A leucine in a loop of the target lies at the heart of this site, where both chains of an antibody Fv converge. The target is a DUF6894 domain-containing protein from Salinarimonas soli, possibly a single domain of it. All structures and binding changes described here are computed, and none has been checked by experiment.

Target: MCAYRFHCTNGTDLVVDETGHMIELESDLSDRAADVALEVLLRFPITDLSAWLVTVQDGDGRQVDVIGFDELLDLACRKPRVLATFGHGQQEAHAPGA

Starting Fv: VH: QVQLVQSGAEVKKPGSSVKVSCKASGYTGKYDFIHWVRQAPGQGLEWIGYILRGYGNKEYNQNFKDKATITADESTNTAYMELSSLRSEDTAFYFCARWAFPKDYWGQGTTVTVSS VL: DIQLTQSPSSLSASVGDRVTMSCKSSQSLLNKYSPIYSLAWYQQKPGKAPKLLIYWADKLESGVPSRFSGSGSGTDFTLTISSLQPEDIATYYCHQLKSGRTFGGGTKLEIK

Numbering runs sequentially along each chain. The leucine, target L14, initially meets heavy-chain F101 and light-chain N31, Y33, I36 and W56. The heavy chain also reaches target strand residues L53, Q57 and Q63. The starting Fv is the first baseline.

## Design 1: heavy-chain Y27G

Y27, in CDR-H1, only grazes target Q63 and V66. Following Y27G, the complex is predicted to be far less stable, and the baseline stands. No reliable pose emerges. Such light contacts do not explain the loss; the ring may support the loop, which glycine would leave more flexible.

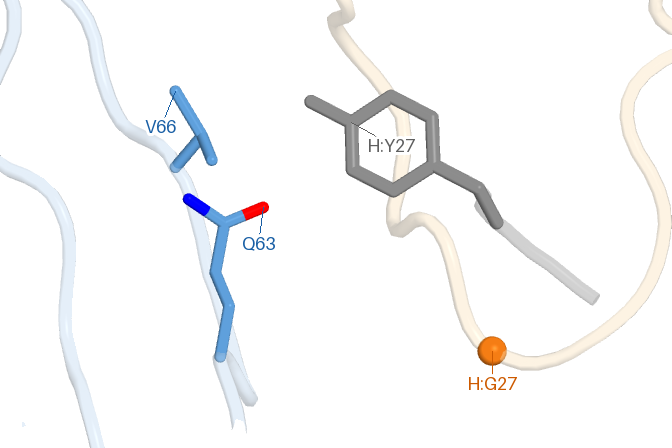
Heavy-chain Y27G, overlaid on the earlier pose beside target Q63 and V66, with the old side chain gray, the new residue orange and target residues blue. The close-ups each come from a single predicted structure, whose polar contacts are dashed; the text goes by what most predictions agree on, which may be fewer bonds.

## Design 2: heavy-chain Y55L, light-chain N31D

Y55 (CDR-H2) rests on target S50 and hydrogen-bonds to its backbone, while N31 (CDR-L1) lies against target L14. Predicted affinity falls far below the baseline, and the pair is dropped. The complex cannot be placed with confidence. Leucine lacks the hydroxyl, and aspartate brings negative charge near target D13; either could be responsible.

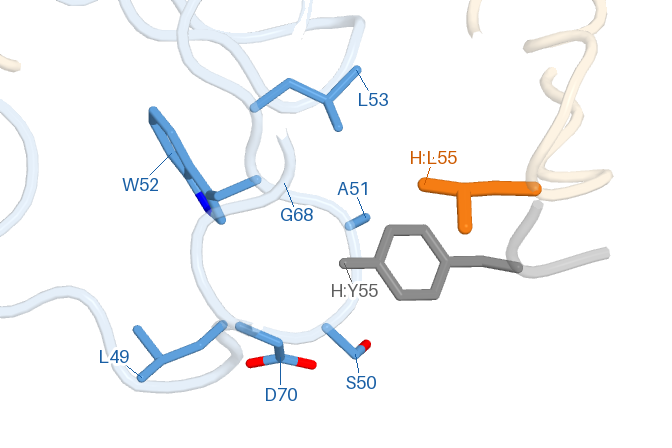
Heavy-chain Y55L near target S50, A51, L53 and D70.

## Design 3: heavy-chain F33Y and F101Q

F33 (CDR-H1) contacts target N10, G11 and L53. F101 (CDR-H3) touches target L14, and its backbone bonds to target Q57. The double mutant shows enhanced binding in the model and becomes the baseline.

Y33 keeps the ring contacts and adds hydrogen bonds to the target backbone at N10 and A51. Q101 still touches L14, while its backbone bond moves to target T55. The added hydroxyl plausibly helps, but neither substitution is isolated.

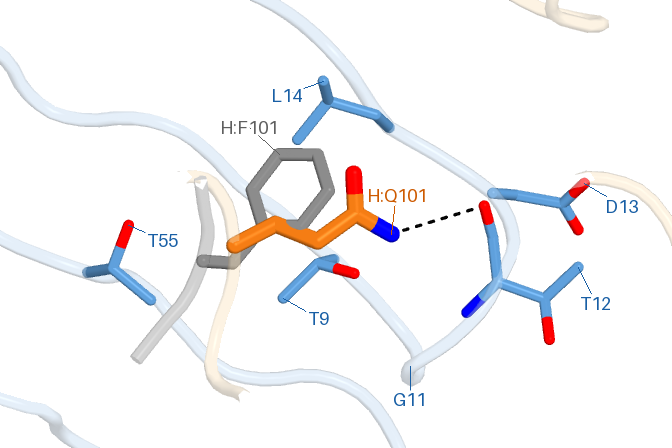
Heavy-chain F101Q among target T9, G11, T12, L14 and T55.

## Design 4: light-chain P35N and L97G

P35 (CDR-L1) and L97 (CDR-L3) brush target E18 and T12, respectively. There is reason to expect that these substitutions make binding much weaker, so neither is kept. Both positions remain marginal, but heavy-chain hydrogen bonds to target Q63 and D70 disappear. Removing a rigid proline and introducing glycine may loosen the loops.

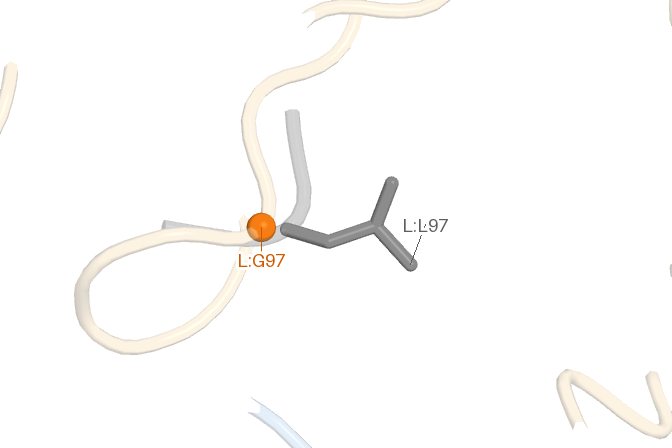
Light-chain L97G, with no target residue near enough to draw.

## Design 5: heavy-chain Y33F, light-chain N31Y

Y33 bonds to the backbone of target N10 and A51, and N31 now bonds to that of target L14. Following these substitutions, the modelled complex is far less stable, and the baseline is unchanged. No dependable pose is found. Losing both sets of hydrogen bonds together may be the cause, though this does not condemn either substitution individually.

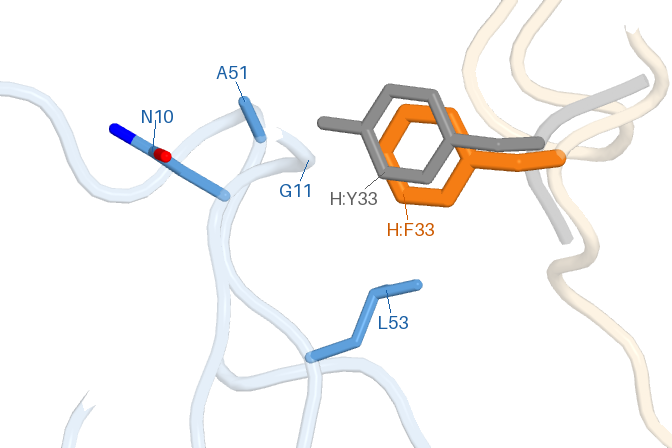
Heavy-chain Y33F, overlaid on the earlier pose with target N10, G11, A51 and L53.

## Design 6: heavy-chain Y55K

In the current baseline, Y55 lies against target S50, A51 and D70 and hydrogen-bonds to D70. Predicted affinity is about retained, and Y55K is not adopted. K55 forms a salt bridge with D70 and bonds to the S50 backbone, while heavy-chain K30 and Y31 engage target E71. These gains may be offset by the lost ring packing and lost bonds to target Q63.

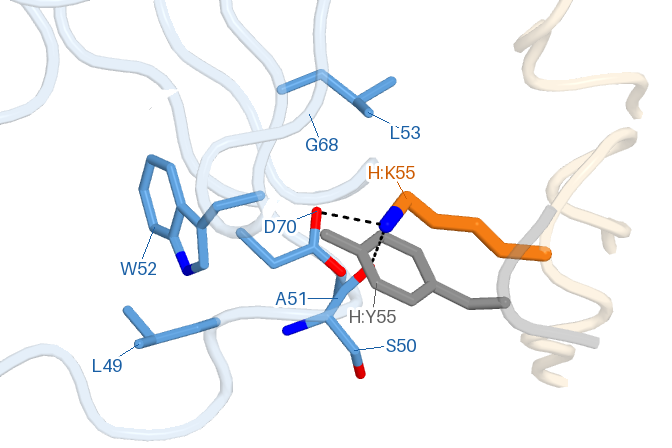
Heavy-chain Y55K beside target S50, A51 and D70.

## Design 7: light-chain Y33N

This CDR-L1 tyrosine sits against target D13, V15, F44 and W52. The mutant's computed binding is greatly diminished, so tyrosine stays. N33 reaches only V15 and F44, and heavy-chain bonds to target Q63 are lost. A short polar side chain probably covers this largely hydrophobic patch poorly.

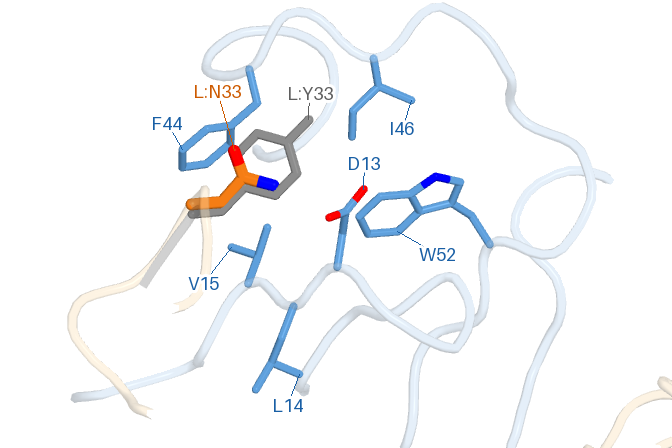
Light-chain Y33N facing target D13, V15, F44 and W52.

## Design 8: light-chain R101Y

R101, in CDR-L3, hydrogen-bonds to the backbone of target G11. There is reason to expect that R101Y makes binding stronger, and it joins the baseline. Y101 preserves the bond and adds packing on target T12, whose backbone also gains a bond from light-chain N31. A ring with a hydroxyl seems to fit this turn better than a flexible, charged side chain.

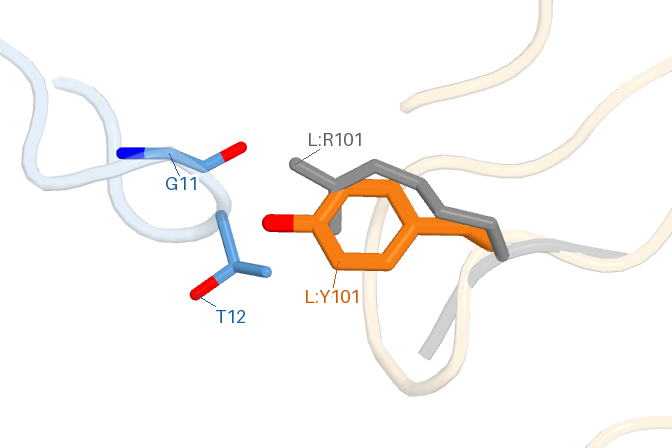
Light-chain R101Y next to target G11 and T12.

## Design 9: heavy-chain Y33L, light-chain L97Y

Y33 spans target N10, G11, A51 and L53, whereas L97 only skims target G11 and T12. Following these substitutions, the complex is predicted to be less stable, and both are discarded. L33 retains only L53, and Y97 remains peripheral. The lost reach and hydrogen bonding at heavy-chain 33 offer the likelier explanation.

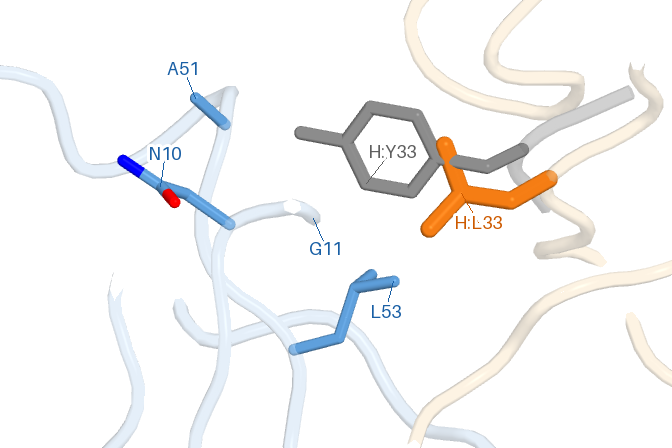
Heavy-chain Y33L with target N10, G11, A51 and L53.

## Design 10: heavy-chain Y31H and Y55K

Y31 (CDR-H1) rests on target L53 and G68, and Y55 on target S50 and D70; both hydrogen-bond to D70. Predicted affinity improves over the baseline, and both substitutions are carried forward.

H31 bonds to target E71, and K55 forms a salt bridge with D70. Giving each acid its own partner may be the advantage. Y55K alone was neutral, which points to H31 or the combination, although the baseline has since changed.

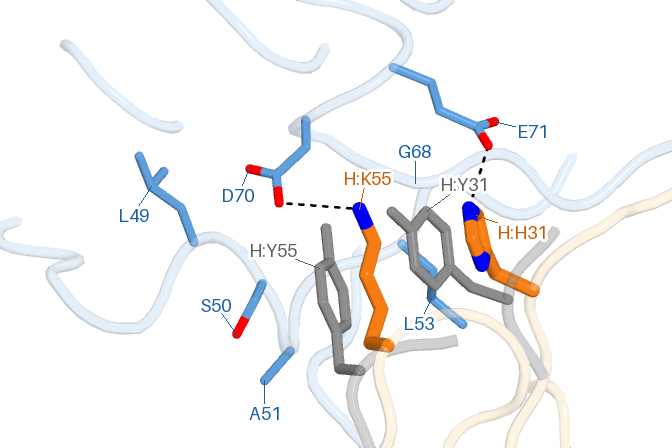
Heavy-chain Y31H and Y55K near target S50, L53, D70 and E71.

## Design 11: heavy-chain K30M, light-chain Y33M

K30 (CDR-H1) has only glancing contact with target V66 and E71, while Y33 covers target D13, V15, F44 and W52. The mutant's modelled binding is roughly preserved, and the baseline stands. M30 stays marginal, M33 keeps the tyrosine's partners, and light-chain K32 gains a salt bridge with D13. Hydrophobic reach may matter more here than aromaticity.

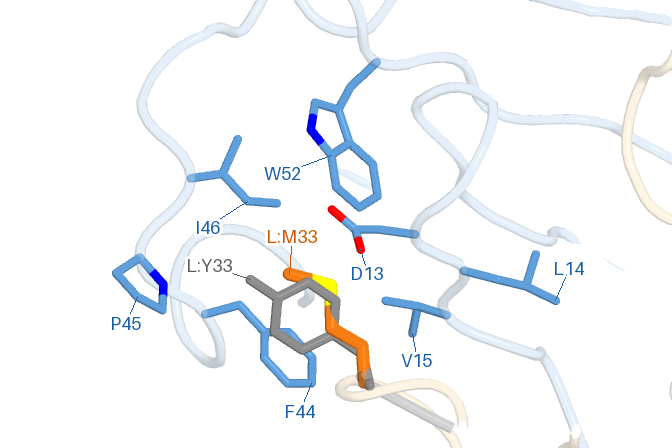
Light-chain Y33M against target D13, V15, F44 and W52.

## Design 12: heavy-chain Y33F and A100L

Y33 bonds to the target backbone at N10 and A51, and the backbone of A100 (CDR-H3) bonds to target Q63. Binding is expected to be neither stronger nor weaker, and the pair is not adopted. F33 keeps its packing without the hydrogen bonds. L100 adds contact with target T55 and V66, while heavy-chain Q101 loses L14 and T55. Gains and losses may cancel.

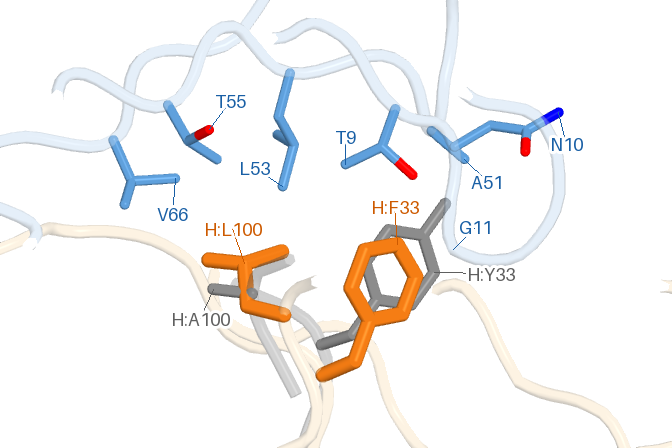
Heavy-chain Y33F and A100L with target N10, A51, L53, T55 and V66.

## Design 13: heavy-chain G29F, light-chain N31Y

G29 (CDR-H1) scarcely meets target D65 and V66. N31 touches target L14 and bonds to the backbone of T12 and L14. Following these substitutions, the computed complex is more stable and becomes the baseline.

F29 lies along the target strand from Q63 to V66, and Y31 trades hydrogen bonds for packing across T12, D13 and L14. Greater buried surface probably helps. N31Y also appeared in the poorly ranked design 5, so its value may depend on context, or F29 may supply the gain.

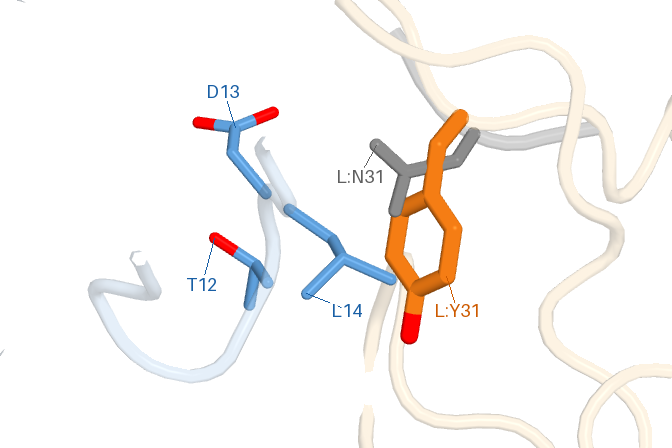
Light-chain N31Y over target T12, D13 and L14.

## Design 14: heavy-chain Y33L, light-chain P35Y

Y33 contacts target N10, A51 and L53, and P35 lies at the fringe near target E18. Predicted affinity is diminished versus the baseline, which is retained. L33 again holds only L53. Y35 finds no lasting partner, and neighbouring light-chain S34 lets go of target V16. Either disruption could account for the decline.

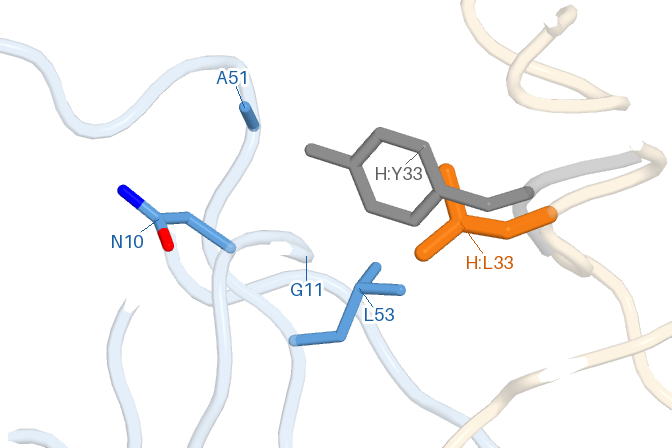
Heavy-chain Y33L near target N10, G11, A51 and L53.

## Design 15: heavy-chain K103L, light-chain W56T

K103 (CDR-H3) grazes target G61, while W56 (CDR-L2) covers target H7, L14 and V16. Predicted binding of the mutant is sharply diminished, and it is set aside. Neither new residue maintains target contact, and heavy-chain bonds to target S50 and Q63 vanish. Losing the broad indole surface is the likelier cause, though it is not tested alone.

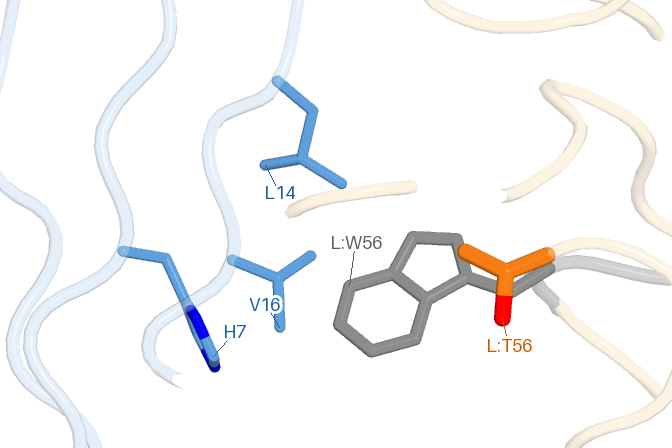
Light-chain W56T opposite target H7, L14 and V16.

## Design 16: heavy-chain Y33T, light-chain Y33I

The heavy-chain tyrosine engages target N10, A51 and L53; the light-chain one covers target D13, V15, F44, P45 and W52. There is reason to expect that these substitutions make binding much weaker, and neither is kept. T33 hardly reaches L53, whereas I33 keeps all but P45 and adds a backbone bond to D13. This suggests that the heavy-chain change costs more.

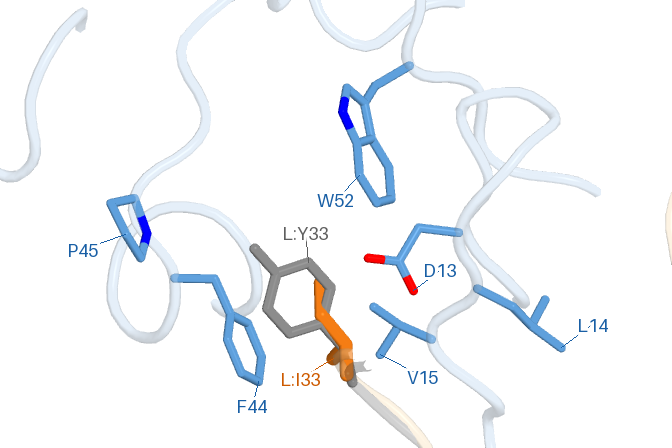
Light-chain Y33I with target D13, V15, F44, P45 and W52.

## What the predictions favor

Design 13 is the best overall, with a confidently modelled interface and predicted binding far better than the starting Fv's. It carries heavy-chain G29F, Y31H, F33Y, Y55K and F101Q, and light-chain N31Y and R101Y.

Final Fv: VH: QVQLVQSGAEVKKPGSSVKVSCKASGYTFKHDYIHWVRQAPGQGLEWIGYILRGKGNKEYNQNFKDKATITADESTNTAYMELSSLRSEDTAFYFCARWAQPKDYWGQGTTVTVSS VL: DIQLTQSPSSLSASVGDRVTMSCKSSQSLLYKYSPIYSLAWYQQKPGKAPKLLIYWADKLESGVPSRFSGSGSGTDFTLTISSLQPEDIATYYCHQLKSGYTFGGGTKLEIK

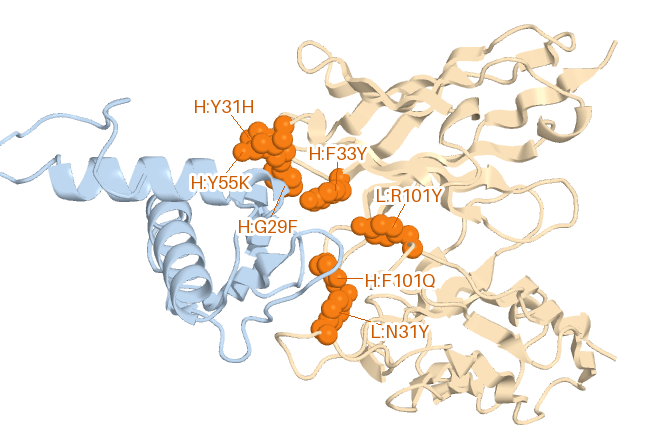
The final complex, with the target pale blue, the binder pale orange and side chains that differ from the start as orange spheres.

The predictions favor broad, mostly aromatic light-chain coverage of the target loop around L14: Y31 and Y101 near T12, W56 over H7, L14 and V16, and tyrosine or perhaps methionine at position 33 against V15, F44 and W52.

On the heavy chain, they favor a ring at position 33, preferably tyrosine to reach the target backbone at N10 and A51, and F29 along the Q63–V66 strand. H31 and K55 together complement target E71 and D70, while R98, A100 and Q101 supply hydrogen bonds to target Q63 and T55. Several of these preferences rest on paired substitutions.

The changes to avoid are short polar side chains at either position 33 or at light-chain 56, and leucine at heavy-chain 33. Lightly contacting residues also warrant care: replacing heavy-chain Y27 with glycine, or altering light-chain P35 or L97, accompanies weaker predicted binding in every case tried.